# Fitting a nanobody to a bacterial cytotoxin

This site on a bacterial cytotoxin poses a mixed chemical problem: a strand offers backbone hydrogen bonds and greasy side chains, but charged residues surround it.

Target: MHIPDNLTKKLKNKKKLSAPIKEKFLWCLDLLTKNPQHPSLRNKTIKGTMNTWEFSINKNYRCIYRKEKEEIYILAIVKHEDAF

Starting nanobody: EVQLVESGGGLVQPGGSLRLSCAASGFTFSSYYMSWVRQAPGKGLEWIGRIDDDGDTAYNPSLKSLVTISRDNSKNTLYLQMNSLRAEDTATYYCAKMRKILFADDPGIAAIDYWGQGTTVTVSS

Backbone model:
Amino acid sequence: MHIPDNLTKKLKNKKKLSAPIKEKFLWCLDLLTKNPQHPSLRNKTIKGTMNTWEFSINKNYRCIYRKEKEEIYILAIVKHEDAF
Amino acid sequence: EVQLVESGGGLVQPGGSLRLSCAASGFTFSSYYMSWVRQAPGKGLEWIGRIDDDGDTAYNPSLKSLVTISRDNSKNTLYLQMNSLRAEDTATYYCAKMRKILFADDPGIAAIDYWGQGTTVTVSS
Repeated sequence: MHIPDNLTKKLKNKKKLSAPIKEKFLWCLDLLTKNPQHPSLRNKTIKGTMNTWEFSINKNYRCIYRKEKEEIYILAIVKHEDAF
Repeated sequence: EVQLVESGGGLVQPGGSLRLSCAASGFTFSSYYMSWVRQAPGKGLEWIGRIDDDGDTAYNPSLKSLVTISRDNSKNTLYLQMNSLRAEDTATYYCAKMRKILFADDPGIAAIDYWGQGTTVTVSS
């Protein structure tokens, strides 16, 4: 499972992501490539989409990605919103 | 509660222009990315584009020359300007709220959490 070469450059310039979140995201992404079923990821498909998944970065943030064969394409990092 | 109410749909002749509006309430509009999505009769959902909380836009490449998304945060309103309309642009057009985005690289509909009821645009002679 491979990560596109330009991901680190894209993340370096995103000021909305704090350094701890970027660091955790990259750690989770490495874990995803090695063991996508690891419980901490809570990796799951997104209903109503094709080949689109999300995993947990932490309890507040998730990453949305598309998986095509062995390639991962990062689509978004989003914050969970409590409806309550 | 989140509410999204589209307006401005109707009958327009080929080659014409139309501006759709979406009134948003129940959330801090200025803090969220917003999207437009359409569905032609008998077809699947087609993502049109999005506008970031700071006004930066991204579009479906097949529609980029025909549409412009804008927002007015003081009025909690999202807009879709459509030009040079064709019969194939006949569809129901939906305003959509995206999940809180910290980073996005073309998520399409995958990051949408709330949808409006839609407004119908008919392009016919």

Numbering is sequential along each chain. The nanobody's CDR3 loop pairs with the target backbone at Leu75, Ile77 and Lys79. Structures and outcomes alike are computed, with nothing measured in a lab. Each candidate modifies the best design so far, and only improvements carry forward.

## Aspartate 53 to serine, lysine 100 to aspartate, aspartate 106 to tyrosine, alanine 110 to glycine

Where does this candidate land relative to the start?

Prediction: Below it, with no reliable pose. Serine cannot keep the salt bridge to target Lys16, and the new aspartate may repel target Glu81, but neither effect is isolated.

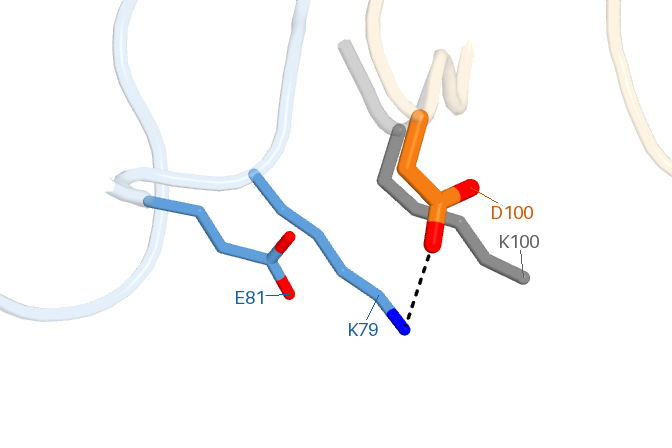
Lysine 100 (gray) to aspartate (orange), with target Lys79 and Glu81 (blue). In every panel, a dashed line is a polar contact in that particular model; the discussion ignores those that don't recur across predictions.

## Isoleucine 109 to proline

How does this substitution stack up against the start?

Prediction: Far behind, without a dependable pose. Isoleucine only grazes target Gly48, so proline's backbone constraint is a likelier cause than lost contact.

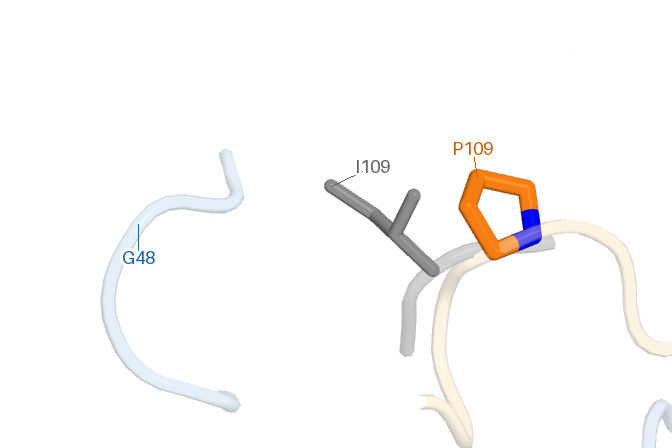
Isoleucine 109 to proline, near target Gly48.

## Leucine 102 to isoleucine, phenylalanine 103 to proline, aspartates 105 and 106 to leucine

Do these substitutions compromise binding?

Prediction: Yes, severely, leaving placement uncertain. Proline cannot donate a backbone hydrogen bond where phenylalanine pairs with target Ile77, and binder Leu105 lacks the charge to bridge target Lys10. Either may contribute.

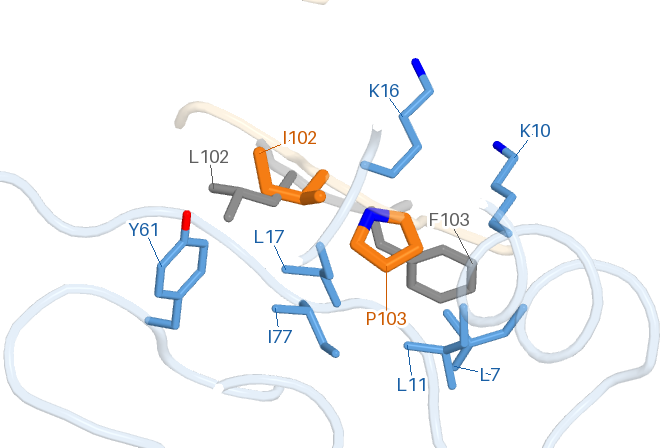
Leucine 102 to isoleucine and phenylalanine 103 to proline, near target Leu17 and Ile77.

## Alanine 104 to tyrosine

Where does this candidate land?

Prediction: Below the start. Alanine skims target Leu75 and Ala76, while tyrosine brushes only Leu75. Contacts shift elsewhere and the bridge to target Lys16 disappears, suggesting that the ring displaces the binder.

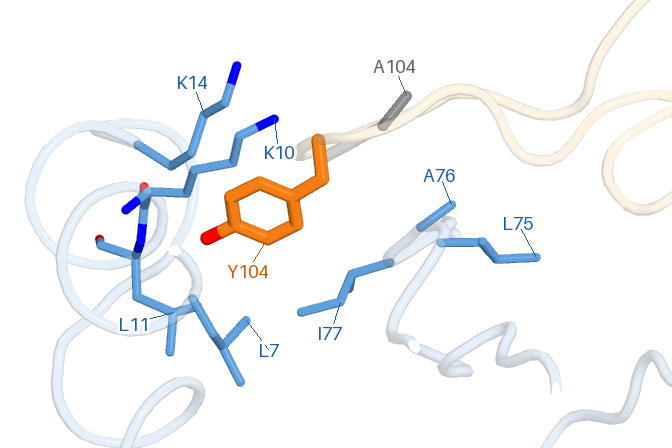
Alanine 104 to tyrosine, near target Leu75 and Ala76.

## Alanine 110 to isoleucine

How does isoleucine compare?

Prediction: Far behind the start, with no settled pose. Alanine lightly contacts target Ile46, Thr49, Thr52 and Ile64. Isoleucine's shape may fit poorly, though these contacts don't explain the drop.

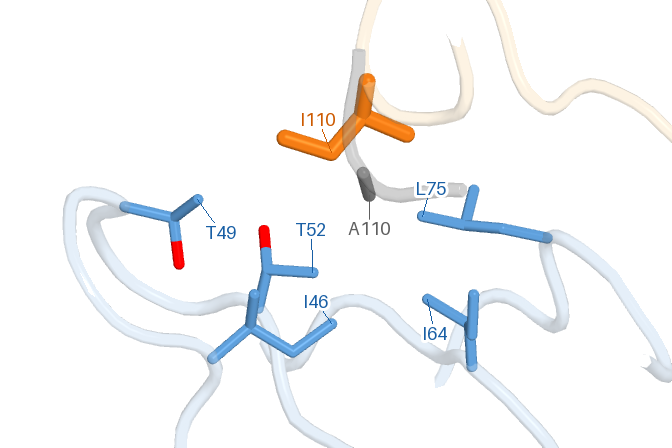
Alanine 110 to isoleucine, near target Ile46 and Ile64.

## Arginine 99 to leucine, lysine 100 to arginine, phenylalanine 103 to glutamate, alanine 110 to phenylalanine

Does binding suffer?

Prediction: Yes, greatly, and no convincing complex forms. Possible causes include losing arginine's salt bridge to target Glu54 and putting a charge beside target Ala76 and Ile77.

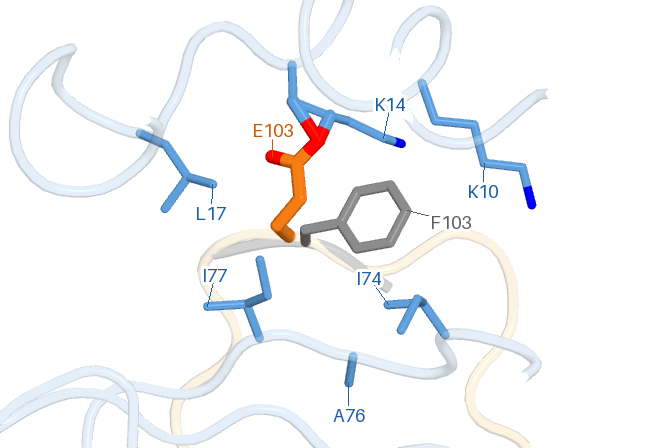
Phenylalanine 103 to glutamate, near target Ala76 and Ile77.

## Aspartate 53 to glutamate, leucine 102 to threonine, phenylalanine 103 to asparagine, aspartate 106 to leucine

Where does this combination fall?

Prediction: Far below the start, its pose unresolved. Two greasy side chains against target Ile77 turn polar, a plausible but unisolated cause.

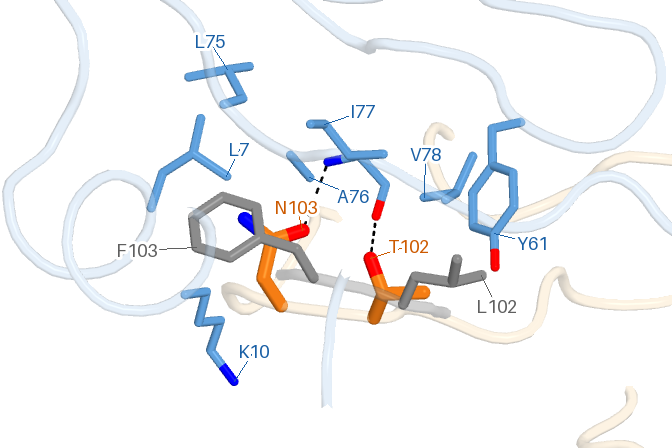
Phenylalanine 103 to asparagine and leucine 102 to threonine, near target Tyr61 and Ile77.

## Leucine 102 to valine

How does valine stack up?

Prediction: Ahead of the start, so it carries forward. Valine retains target Leu17, Tyr61, Ile77 and Lys79 as neighbors, keeps the backbone pairing, and trades target Val78 for Lys16. Its preference for strands may help, even though binder Asp53 loses its salt bridge.

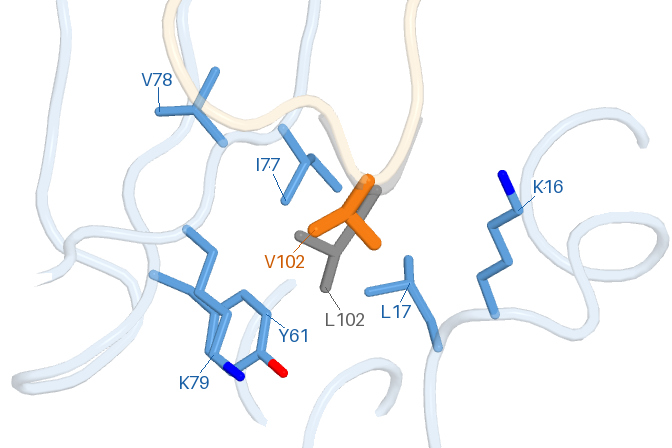
Leucine 102 to valine, near target Lys16, Leu17 and Tyr61.

## Arginine 99 to serine

Does serine compromise binding?

Prediction: Yes, severely, with no trustworthy pose. Arginine bridges to target Glu54 and rests against Val78. Serine is short and neutral, so those contacts apparently outweigh any repulsion from nearby target Arg62.

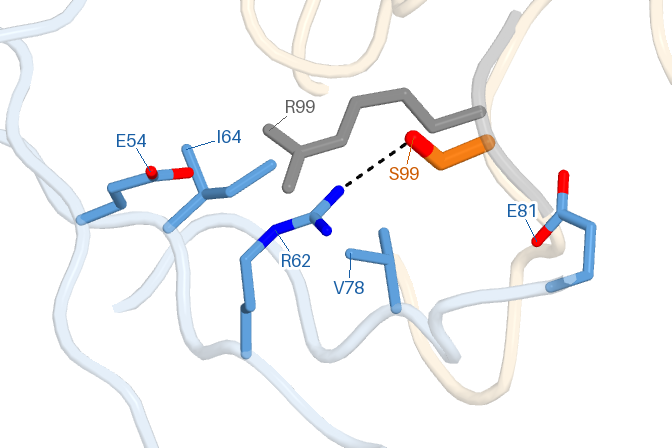
Arginine 99 to serine, near target Glu54, Arg62 and Val78.

## Lysine 100 to asparagine, valine 102 to leucine, aspartates 105 and 106 to tyrosine

Where does this candidate land?

Prediction: Far below the best design so far, and not reliably docked. It reverses the valine gain and removes the charge facing target Lys10, and both may hurt.

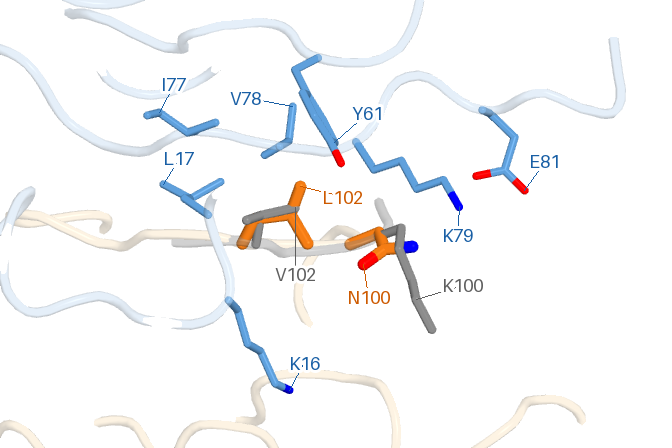
Valine 102 to leucine and lysine 100 to asparagine, near target Ile77 and Lys79.

## Isoleucines 101 and 109 to proline, valine 102 to leucine, alanine 111 to leucine

How does this set compare with the best design so far?

Prediction: Far behind, with placement unclear. Binder Ile109 now leans on target Thr49, and proline there already hurts alone. Another proline beside target Ala76 to Val78 may distort the pairing.

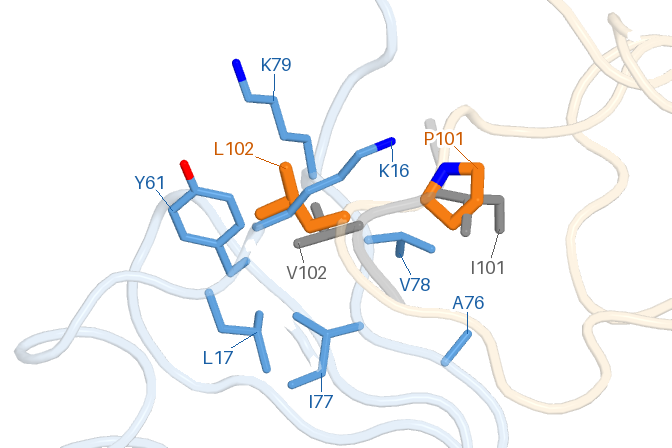
Valine 102 to leucine and isoleucine 101 to proline, near target Ile77 and Val78.

## Phenylalanine 103 to glutamate

Does glutamate alone weaken binding?

Prediction: Yes. It keeps the backbone bond to target Ile77 and contact with Lys14, but loses packing against Lys10, Ala76 and Ile77. Nearby positive charges apparently cannot compensate for the missing ring.

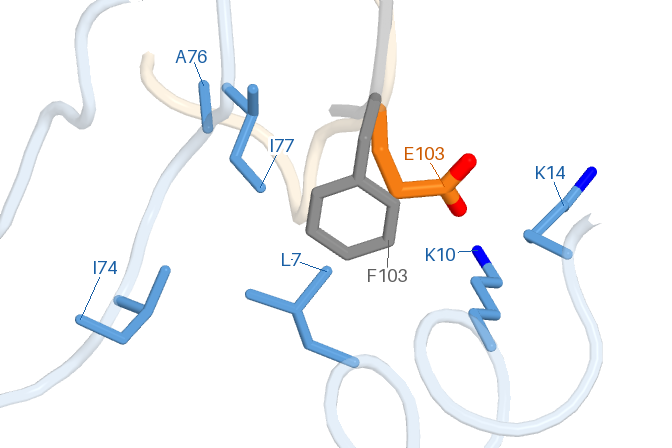
Phenylalanine 103 to glutamate, near target Lys10, Lys14 and Ile77.

## Glycine 26 to alanine, phenylalanine 103 to isoleucine, aspartate 105 to asparagine, aspartate 106 to leucine

Where does this combination land?

Prediction: Far below the best design so far. Isoleucine shifts toward target Leu11 and Leu17, and asparagine loses the bridge to target Lys10. The other two positions remain peripheral. Backbone pairing survives, suggesting that it is insufficient alone.

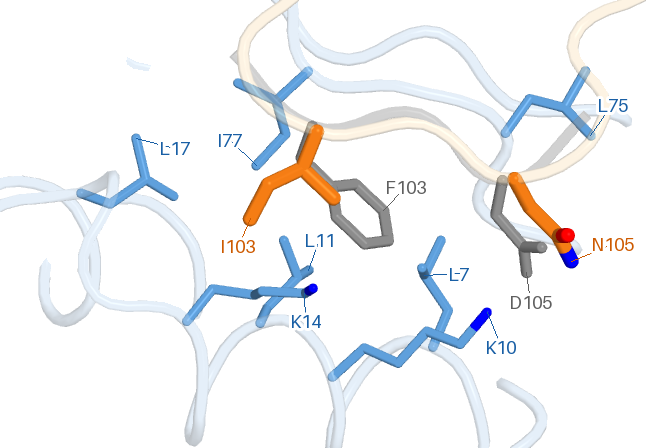
Phenylalanine 103 to isoleucine and aspartate 105 to asparagine, near target Lys10 and Leu11.

## Phenylalanine 27 to serine

How does this CDR1 substitution stack up?

Prediction: Behind the best design so far. The ring lies against target Phe84, whereas serine finds no lasting partner. Lost aromatic packing probably contributes, although contacts also shift elsewhere.

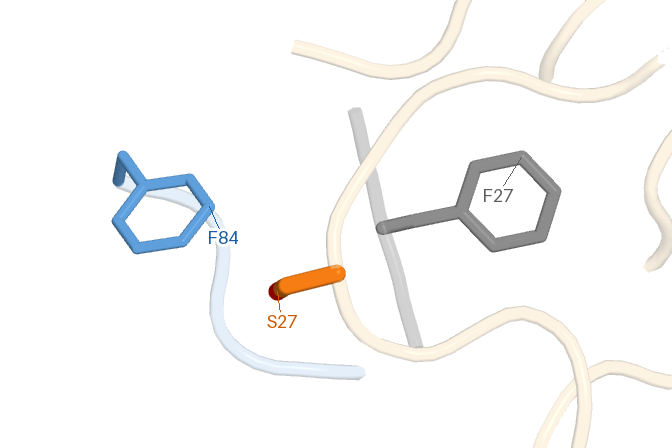
Phenylalanine 27 to serine near target Phe84, with the old binder overlaid on the new pose.

## Phenylalanine 27 to tyrosine, arginine 99 to tryptophan, aspartate 105 to glutamine, proline 107 to leucine

Is binding compromised?

Prediction: Yes, heavily, and no credible pose emerges. The charges pairing with target Glu54 and Lys10 both vanish, a likely cost, while side chains against target Phe84 and Leu75 also change.

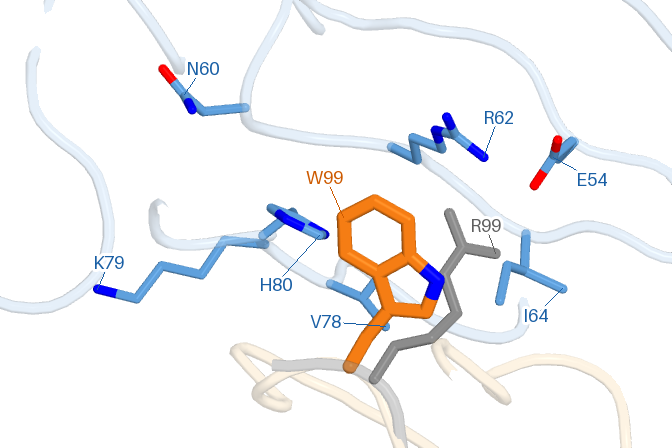
Arginine 99 to tryptophan, near target Glu54 and Arg62.

## Alanine 104 to valine, aspartate 106 to tyrosine, alanine 110 to leucine, aspartate 113 to asparagine

Where does this candidate land?

Prediction: Above the best design so far, so all four carry forward. Positions with little or no contact now engage the target. Valine meets Ala76, tyrosine hydrogen-bonds to Arg66 and covers Leu75, leucine nestles against Ile64 and Leu75, and asparagine hydrogen-bonds to Glu81. Binder Asp53 and Lys97 also gain salt bridges. No single substitution can take the credit.

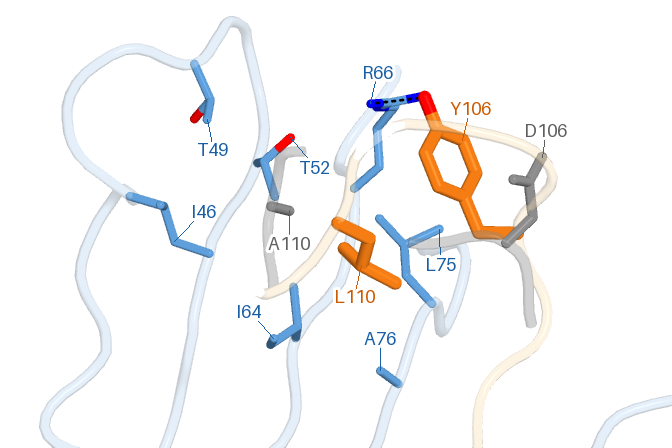
Alanine 110 to leucine and aspartate 106 to tyrosine, near target Ile64, Arg66 and Leu75.

## What this target wants

The overall best design combines those four substitutions with leucine 102 to valine, and is predicted to bind far better than the start.

Final nanobody: EVQLVESGGGLVQPGGSLRLSCAASGFTFSSYYMSWVRQAPGKGLEWIGRIDDDGDTAYNPSLKSLVTISRDNSKNTLYLQMNSLRAEDTATYYCAKMRKIVFVDYPGILAINYWGQGTTVTVSS

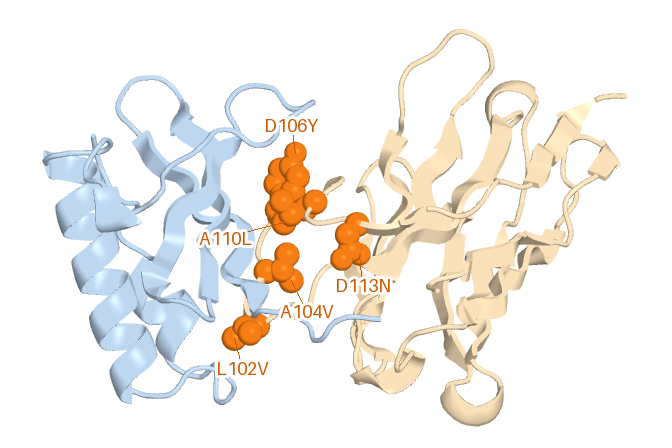
The final complex, with the target pale blue, the binder pale orange and changed side chains as orange spheres.

The predictions favor a CDR3 that pairs with the target strand, with compact, greasy Val102 and aromatic Phe103 at its center. Around these, they favor positive Arg99 facing target Glu54, aromatic Phe27 against target Phe84 and, less certainly, negative Asp105 facing target Lys10. The binder's hydrophobic Val104 and Leu110 and hydrogen-bonding Tyr106 and Asn113 are supported as a group.

In the binder, the predictions disfavor serine at 27 or 99, glutamate at 103, tyrosine at 104, proline at 109 and isoleucine at 110. Since leucine at 110 appears in the best design, shape and context seem to matter as well as greasiness.